Antibody swaps against a peptidylprolyl isomerase

The target, a eukaryotic peptidylprolyl isomerase: MGVTRTVVREGAGRTPNAGEVVKAHYTGRLKDSGHEFDSSRDRGKPLTFVIGIGSVIKGWDEGISEMKLGEASTLHVTSDYGYGREGAGPIPPNADLEFDVELVAIGNDAIPGNSSVSTCEAFGIQLCAVQ

The starting antibody Fv, with VH and VL each numbered sequentially: VH: QVQLVQSGAEVKKPGSSVKVSCKASGYSITANNLHWVRQAPGQGLEWIGYIDAKDDKAEYNQKFKDKATITADESTNTAYMELSSLRSEDTAVYYCARNEFGRLYWGQGTLVTVSS VL: DIQMTQSPSTLSASVGDRVTITCSASSSVPVVHWYQQKPGKAPKLLIYTTDELQSGVPARFSGSGSGTEFTLTISSLQPDDFATYYCHQGFIYPFTFGQGTKVEVK

Backbone model:
């Protein structure tokens, strides 16, 4: 119900507090079809936003608030925690969504490609630079 | 296309009330918080408050807690702000604004003029 | 409450000038947003999260800063840039705006 989180790769360190700026890579897809509608990885840089203040959908505010720095997880978001009965752009009305999310920075704390990443892969892709 | 369309200008007498509407299209008002901001003539921007339409929960700038009441109707995808006990200093343009990723996207504004 | 103070309040400039507007917060904020407003119009987003340029905004606009000090820069002022500019903190309630900076023809 709402949002659930499946951890793909454990993070280390802290979770974000409401009002902090975070940077996250994501890939969003429709749950029913698997169709990808958006990805920060296609743009080559993570999305920057303020967490926990209603500036993103509820699924993100609640789901990402539980993620540790460096964590990679899939968020399973019901439509009422997503874009609801109107949808938005490529997202149809009443769509349940899945987001592959990697939390790469919380405030001034960022993953340097070391202890906050146990491997350099998640979601079948290389997620960090080889040191 | 995402739009916020507000109700038309109002001329009101002191002591009365006014209810400004903000109809959203192209997205659900439950997706993120919807804010209200005012601008008195020749003045800057003042944040009034927001509505979390999903949870039906409003928060207010302390300055406006006894002046403004913010509500939403999910079934019509419309937010409302009611101003009570109007006085001449309440004359302003009132904006609704969608907050997406910390960015405000504004309605066209509603001028409320309070004069005797 | 976090008070946002812009400097200067009014700025006289000519086309081609480099314009710098500062925004000081009474306590540390993680980011600010910048809006442009012309008379009779709603504010228009220019810069979000301090330094990210909104889609459709010319590259002559840029933002920077951290902590309590933030800057909006117009590298070469154009006729369309004469307007009032506001900084905004949207991370702690009540959300607050700077008092505005009017950029006008010299």
């Amino acid at each position: 119900m709402g949002v659930t989180r499946t951890v793909v790769r454990e993070g280390a360190g802290r979770t974000p507090n409401a009002g902090e700026v975070v940077k996250a890579h994501y890939t969003g897809r429709l749950k029913d079809s698997g169709h990808e509608f958006d990805s920060s990885r296609d743009r080559g840089k993570p999305l920057t936003f303020v967490i926990g203040i209603g500036s993103v959908i509820k699924g993100w505010d609640e789901g990402i608030s539980e993620m540790k720095l460096g964590e990679a997880s899939t968020l399973h978001v019901t439509s009422d925690y997503g874009y609801g009965r109107e949808g938005a752009g490529p997202i149809p009305p009443n769509a349940d969504l899945e987001f592959d999310v990697e939390l790469v920075a919380i405030g001034n704390d960022a993953i340097p490609g070391n202890s906050s990443v146990s491997t350099c892969e998640a979601f079948g892709i290389q997620l960090c630079a080889v040191q | 296309q995402v739009q916020l369309v507000q109700s038309g200008a109002e001329v009101k007498k002191p002591g009365s009330s006014v209810k400004v509407s903000c109809k959203a299209s192209g997205y659900s008002i439950t997706a993120n918080n919807l804010h209200w901001v005012r601008q008195a003539p020749g003045q800057g921007l003042e944040w009034i408050g927001y509505i979390d339409a999903k949870d039906d929960k409003a928060e207010y700038n302390q300055k406006f807690k006894d002046k403004a009441t913010i509500t939403a109707d999910e079934s019509t995808n419309t937010a409302y702000m009611e101003l009570s006990s109007l006085r001449s200093e309440d004359t302003a343009v009132y904006y609704c604004a969608r907050n997406e990723f910390g960015r405000l996207y504004w309605g066209q504004g509603t001028l409320v003029t309070v004069s005797s | 409450d976090i008070q946002m103070t812009q400097s200067p309040s009014t700025l006289s400039a000519s086309v081609g000038d480099r314009v710098t507007i500062t925004c000081s917060a009474s306590s540390s904020v993680p980011v600010v947003h910048w809006y442009q407003q012309k008379p009779g119009k709603a504010p228009k987003l220019l810069i979000y999260t301090t330094d990210e340029l909104q889609s459709g905004v010319p590259a002559r606009f840029s933002g920077s800063g951290s902590g309590t000090e933030f800057t909006l820069t117009i590298s070469s002022l154009q006729p369309d840039d004469f307007a009032t500019y506001y900084c905004h903190q949207g991370f702690i309630y009540p959300f607050t705006f700077g008092q505005g900076t009017k950029v006008e023809v010299k």

All structures and binding effects described here are computed, and none has been measured.

1. Problem: The template is the best design so far, initially the starting antibody. True or false: VH Asp56→Gly is predicted to weaken its binding. Solution: True, and greatly. Asp56, in CDR-H2, has no lasting contact with the target, yet the variant cannot be placed reliably. Contacts do not explain this, though glycine may loosen a loop whose Asp52, Lys54 and Asp55 form salt bridges to the target.

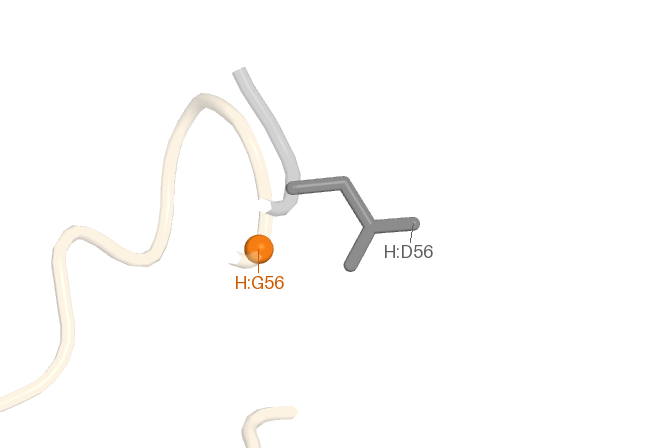
VH Asp56→Gly, with the old side chain gray and the new orange; target residues, blue in these close-ups, are too distant to appear here. Here and below, any dashes link polar atoms that lie close in one sampled model; the description keeps to bonds found in a majority of the models.

2. Problem: Would the variant with VH Asn33→Thr and VL Tyr93→Phe be preferred over the template? Solution: No, the template is predicted to bind far better. Asn33, in CDR-H1, hydrogen-bonds to the backbone of target Ile53 and Gly54, while Tyr93, in CDR-L3, only grazes target Ile53. The variant has no dependable binding mode. Shorter, branched threonine may fit this backbone poorly, but tyrosine's lost hydroxyl could also matter.

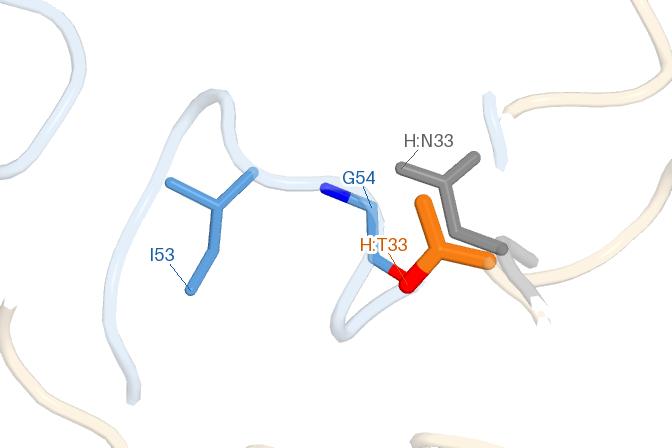
VH Asn33→Thr beside target Ile53 and Gly54.

3. Problem: Determine whether the variant with VH Gly102→Asp and VL Phe95→Tyr retains, exceeds or falls short of the template's predicted binding. Solution: It falls far short. Gly102, in CDR-H3, brushes target Ser55, and Phe95, in CDR-L3, brushes target Ile53. No credible complex emerges after the swaps. A charge or a hydroxyl may be costly to bury beside this largely nonpolar patch, and either could be responsible.

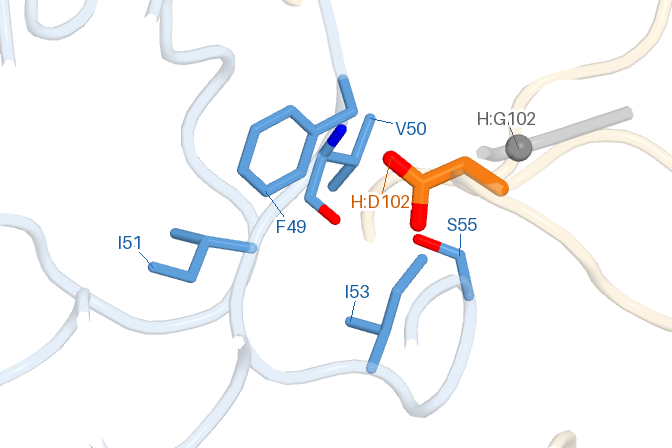
VH Gly102→Asp, overlaid on the template's pose, near target Phe49, Val50, Ile51, Ile53 and Ser55.

4. Problem: Would replacing the template with the VH Asp55→Glu, VL Thr49→Leu variant improve our hit? Solution: No, it is a large predicted setback. Asp55 forms a salt bridge with target Lys58, and Thr49, in CDR-L2, rests against target Thr48. The variant's placement is uncertain. Glutamate keeps the charge but may carry it too far out, or bulkier leucine may crowd the target's strand.

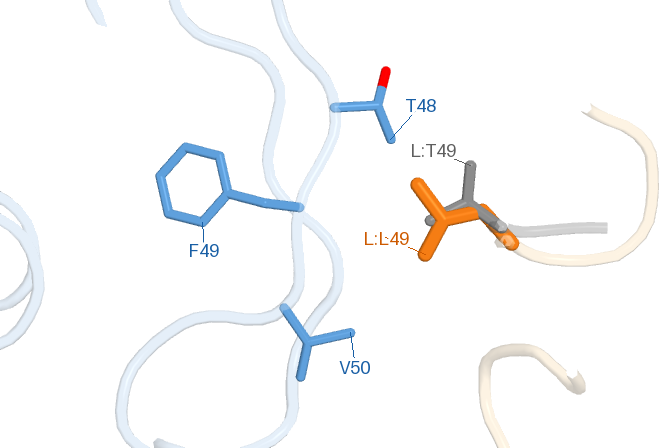
VL Thr49→Leu near target Thr48, Phe49 and Val50.

5. Problem: True or false: VH Ser28→Gly with VH Asp55→Gly makes the antibody a weaker predicted binder. Solution: True, much weaker. Ser28, in CDR-H1, hydrogen-bonds to the backbone of target Tyr83, Arg85 and Glu86, while Asp55 pairs with target Lys58. Glycine supplies neither hydroxyl nor charge, which plausibly explains why the variant finds no convincing fit. The two losses cannot be weighed separately.

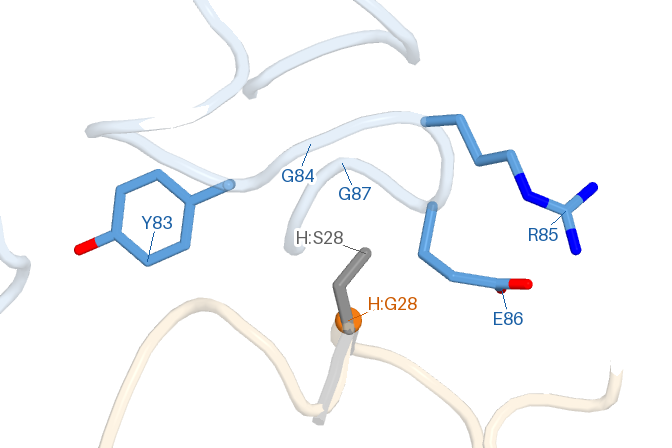
VH Ser28→Gly beside the target stretch from Tyr83 to Gly87.

6. Problem: Would the variant with VH Asp55→Thr and VL Phe95→Leu be preferred for engaging the target? Solution: No, modelled binding strongly favors the template. Neutral threonine cannot form the salt bridge to target Lys58, and leucine removes an aromatic ring that lightly touches target Ile53. Either change might be why no trustworthy arrangement is found.

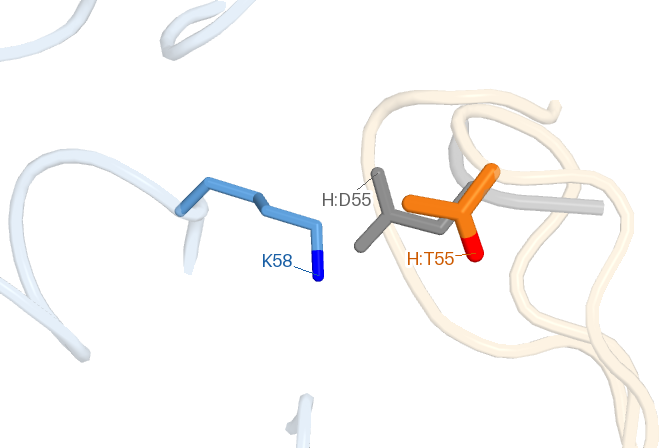
VH Asp55→Thr, overlaid on the template's pose, near target Lys58.

7. Problem: Determine whether the VH Asn32→Phe variant retains, exceeds or falls short of the template's computed binding. Solution: It falls short by a wide margin. Asn32, in CDR-H1, lies against target Ser55, and with phenylalanine the complex is no longer well defined. This lone swap suggests that a large nonpolar ring does not suit the site, perhaps because it displaces neighboring VH Asn33.

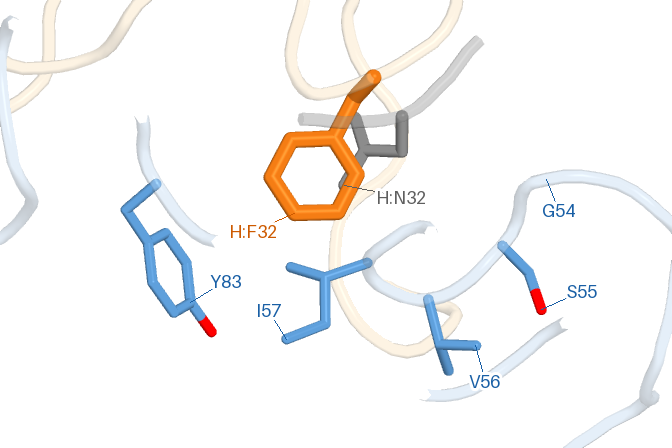
VH Asn32→Phe near target Gly54, Ser55, Val56, Ile57 and Tyr83.

8. Problem: Would replacing the template with the VL Val32→Leu variant improve our hit? Solution: Yes, it is a predicted improvement. Neither valine nor leucine at this CDR-L1 position keeps contact with the target, so the contacts offer no explanation. Leucine may fill space within the antibody and steady the loop that meets target Val21. This variant becomes the template.

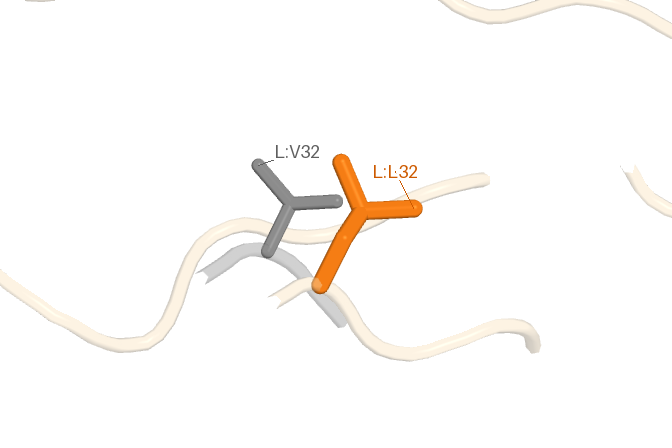
VL Val32→Leu, with no target residue near enough to show.

9. Problem: True or false: VH Tyr27→Pro weakens predicted binding. Solution: True, severely. Tyr27, in CDR-H1, only skims target Glu86, Gly87 and Ala88, but the proline variant cannot be positioned with confidence. Proline removes the aromatic ring and restricts the backbone, which may distort the loop that presents VH Ser28 to the target.

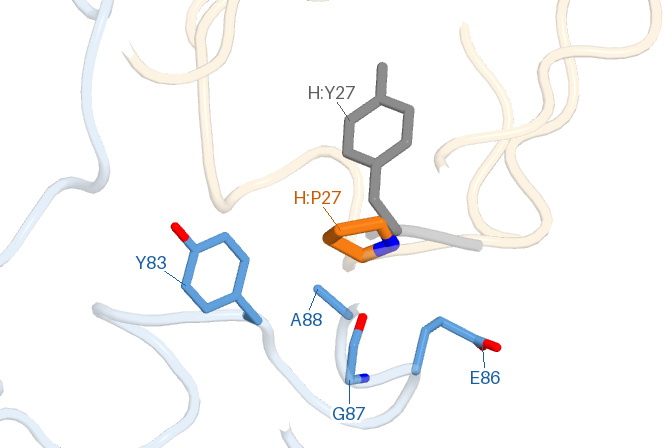
VH Tyr27→Pro near target Tyr83, Glu86, Gly87 and Ala88.

10. Problem: Would the variant with VL Val31→Ile and VL Ile92→Lys be preferred over the template? Solution: Yes, it is predicted to bind better. In CDR-L1, Val31 sits against target Val21, whereas Ile31 reaches target Phe49. Position 92, in CDR-L3, has no persistent target contact before or after. A slightly longer hydrophobic side chain plausibly suits these nonpolar strands, but no variant separates the two swaps. Both enter the template.

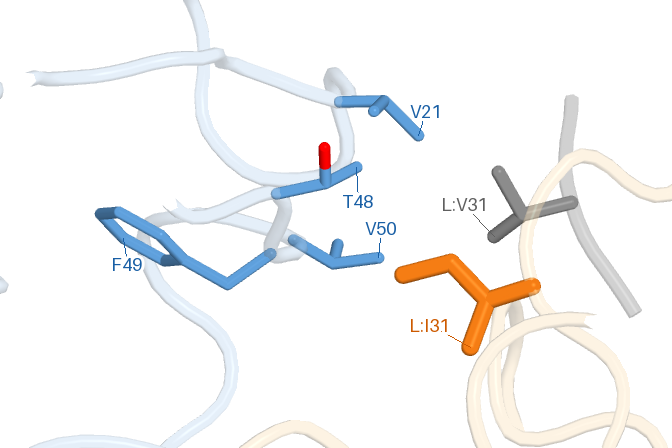
VL Val31→Ile near target Val21, Thr48, Phe49 and Val50.

11. Problem: Determine whether the variant with VH Gly102→Thr and VL Val29→Ala retains, exceeds or falls short of the template's predicted binding. Solution: It exceeds it. Gly102 grazes target Ser55, and Thr102 grazes target Ile53 as well. VL position 29, in CDR-L1, stays out of steady contact, and VH Asn32 stops resting on target Ser55. These small shifts do not clearly explain the gain. Position 102 evidently has room for a side chain, so variant 3 may have suffered from aspartate's charge or from its VL swap. Both swaps are carried forward.

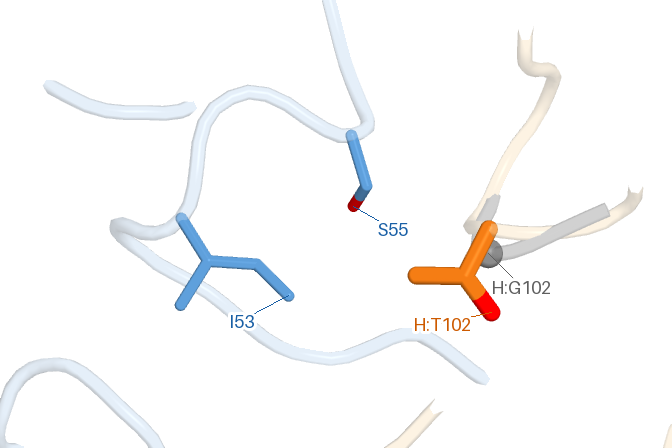
VH Gly102→Thr beside target Ile53 and Ser55.

12. Problem: Would replacing the template with the VH Asp55→Trp, VL Tyr93→Phe variant improve our hit? Solution: No, it is a major predicted setback. Tryptophan trades the salt bridge for glancing contact with target Lys58 and Tyr81. In this template, Tyr93 both leans on target Ile53 and hydrogen-bonds to its backbone, and phenylalanine keeps only the packing. VH Glu74 gains a backbone hydrogen bond to target Arg85, but VH Asn32, Lys54 and Asn77 lose their packing against target Val56, Asp80 and Glu86, respectively. Nonpolar rings seem poor substitutes for these polar links, though neither swap is tested alone.

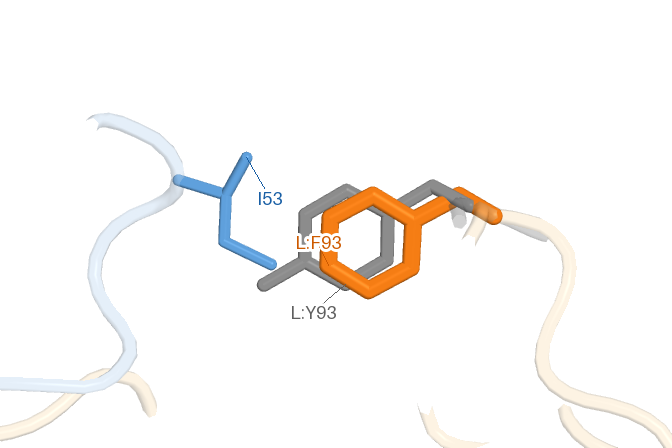
VL Tyr93→Phe beside target Ile53.

13. Problem: True or false: VH Gly26→Ser with VH Asn99→Arg gives a weaker predicted binder. Solution: True, far weaker. Position 26, in CDR-H1, still skims target Glu86 to Ala88 but no longer reaches Gly89. In CDR-H3, Asn99 brushes target Gly54 and Ser55, while Arg99 presses against Ser55. VH Phe101 and VL Phe95 gain packing on target Trp60 and Ile53, and VH Ser75 gains a backbone hydrogen bond to target Arg85. However, VL Ile31 and Phe91 lose their hold on target Val50 and Val21. Bulky arginine may shift the antibody at VL's expense, though serine could contribute.

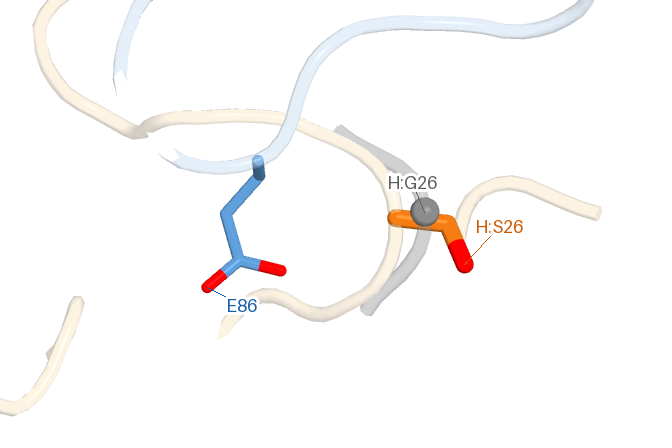
VH Gly26→Ser near target Glu86.

14. Problem: Would the variant with VH Gly26→Ser and VH Tyr27→Glu be preferred over the template? Solution: No, the template is expected to bind better. Ser26 keeps glycine's light contact with target Glu86 to Gly89. Tyr27 grazes target Glu86 and Gly87, whereas Glu27 settles against Ala88. Glutamate may be repelled by target Glu86, the loop may need tyrosine's ring, or serine may strain it. The drop is smaller than in variant 13, which shares Ser26, hinting that Arg99 adds to the damage there.

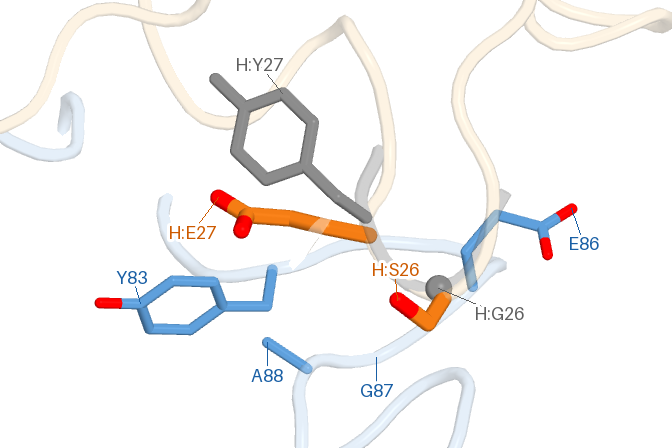
VH Gly26→Ser and Tyr27→Glu near target Tyr83, Glu86, Gly87 and Ala88.

15. Problem: Determine whether the VH Asn33→Glu variant retains, exceeds or falls short of the template's modelled binding. Solution: It falls far short. Asn33 nestles against target Gly54 and hydrogen-bonds to the backbone there and at Ile53. The glutamate variant has no reliable placement. Its longer, charged side chain cannot donate a hydrogen bond, which probably makes it a poor partner for a backbone carbonyl.

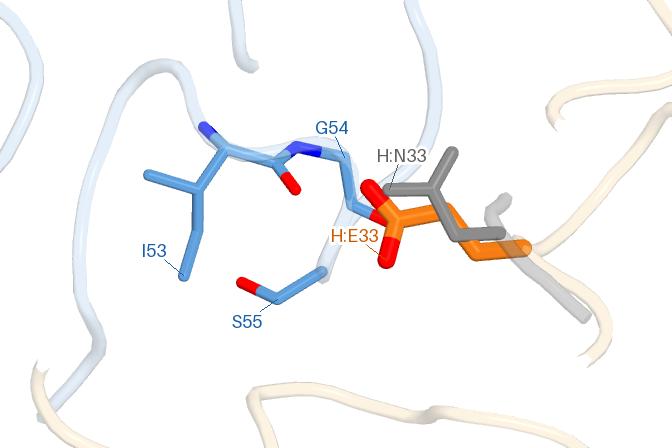
VH Asn33→Glu, overlaid on the template's pose, near target Ile53, Gly54 and Ser55.

16. Problem: Would replacing the template with the VH Asn33→Asp variant improve our hit? Solution: No, the predicted setback is large. Aspartate still lies against target Gly54, but the hydrogen bonds to Ile53 and Gly54 disappear. VH Asn32 and Lys54 also lose their packing with target Val56 and Asp80. Aspartate nearly matches asparagine in shape, so the site appears to need the neutral, hydrogen-donating amide. That reading also fits the glutamate and threonine variants.

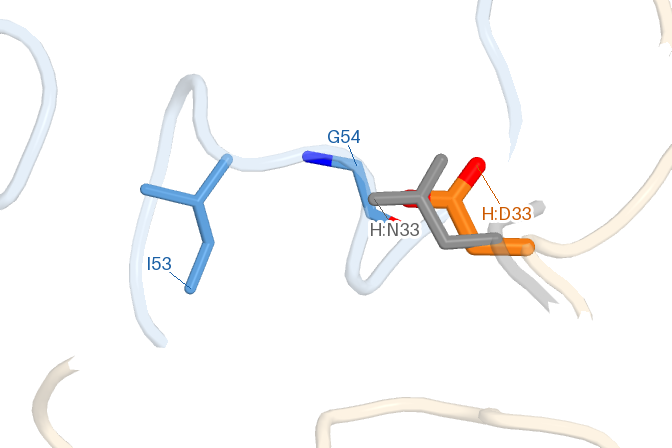
VH Asn33→Asp beside target Ile53 and Gly54.

17. Problem: True or false: VH Ser28→Phe with VH Asp55→Ser weakens predicted binding. Solution: True, drastically. Phenylalanine cannot make serine's hydrogen bonds to the backbone of target Tyr83, Arg85 and Glu86, and Ser55 in VH has no charge to offer target Lys58. No convincing complex is obtained. As in variant 5, two polar anchors go together, so neither can be singled out.

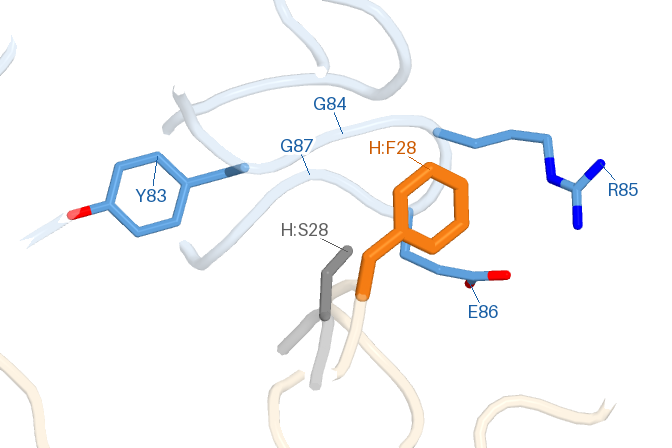
VH Ser28→Phe beside the target stretch from Tyr83 to Gly87.

The best design is variant 11, which combines VH Gly102→Thr with VL Val29→Ala, Val31→Ile, Val32→Leu and Ile92→Lys. It has a confidently modelled interface and is predicted to bind far better than the starting antibody.

Its sequence: VH: QVQLVQSGAEVKKPGSSVKVSCKASGYSITANNLHWVRQAPGQGLEWIGYIDAKDDKAEYNQKFKDKATITADESTNTAYMELSSLRSEDTAVYYCARNEFTRLYWGQGTLVTVSS VL: DIQMTQSPSTLSASVGDRVTITCSASSSAPILHWYQQKPGKAPKLLIYTTDELQSGVPARFSGSGSGTEFTLTISSLQPDDFATYYCHQGFKYPFTFGQGTKVEVK

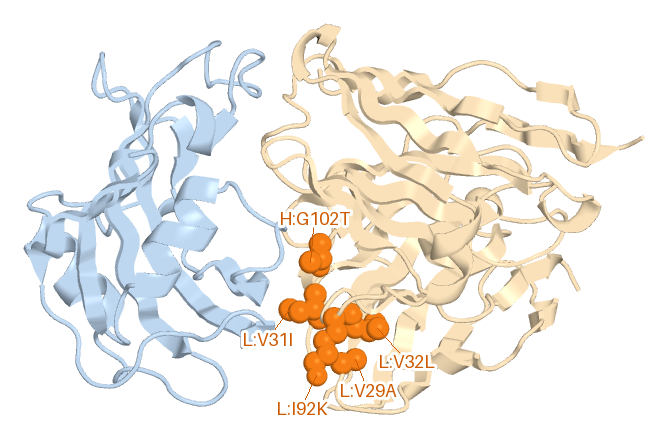
The whole final complex, with the target pale blue, the antibody pale orange and the side chains that differ from the start as orange spheres.

For this target, the predictions favor compact polar side chains against exposed backbone. The clearest case is the amide of VH Asn33 at target Ile53 and Gly54. The hydroxyls of VH Ser28, at target Tyr83, Arg85 and Glu86, and of VL Tyr93, at target Ile53, also look worth keeping, although they are changed only in paired swaps.

Around these sit complementary charges: VH Asp52 and Asp55 for target Lys58, VH Lys54 for target Asp80, and VL Glu52 for target Lys45. Every variant replacing Asp55 fares far worse, always with a second swap present. The nonpolar surface is met by hydrophobic side chains, with VH Phe101 against target Leu47, Phe49 and Val56, VL Pro30, Ile31 and Phe91 against target Val21, and Ile31 also against target Val50.

The predictions argue against an acid at VH 33, a large ring at VH 32, proline at VH 27 and glycine at VH 56, and less directly against arginine at VH 99. They favor preserving CDR-H1 and CDR-H2 while making modest changes in CDR-L1 and at the edge of the interface, including at positions that do not touch the target.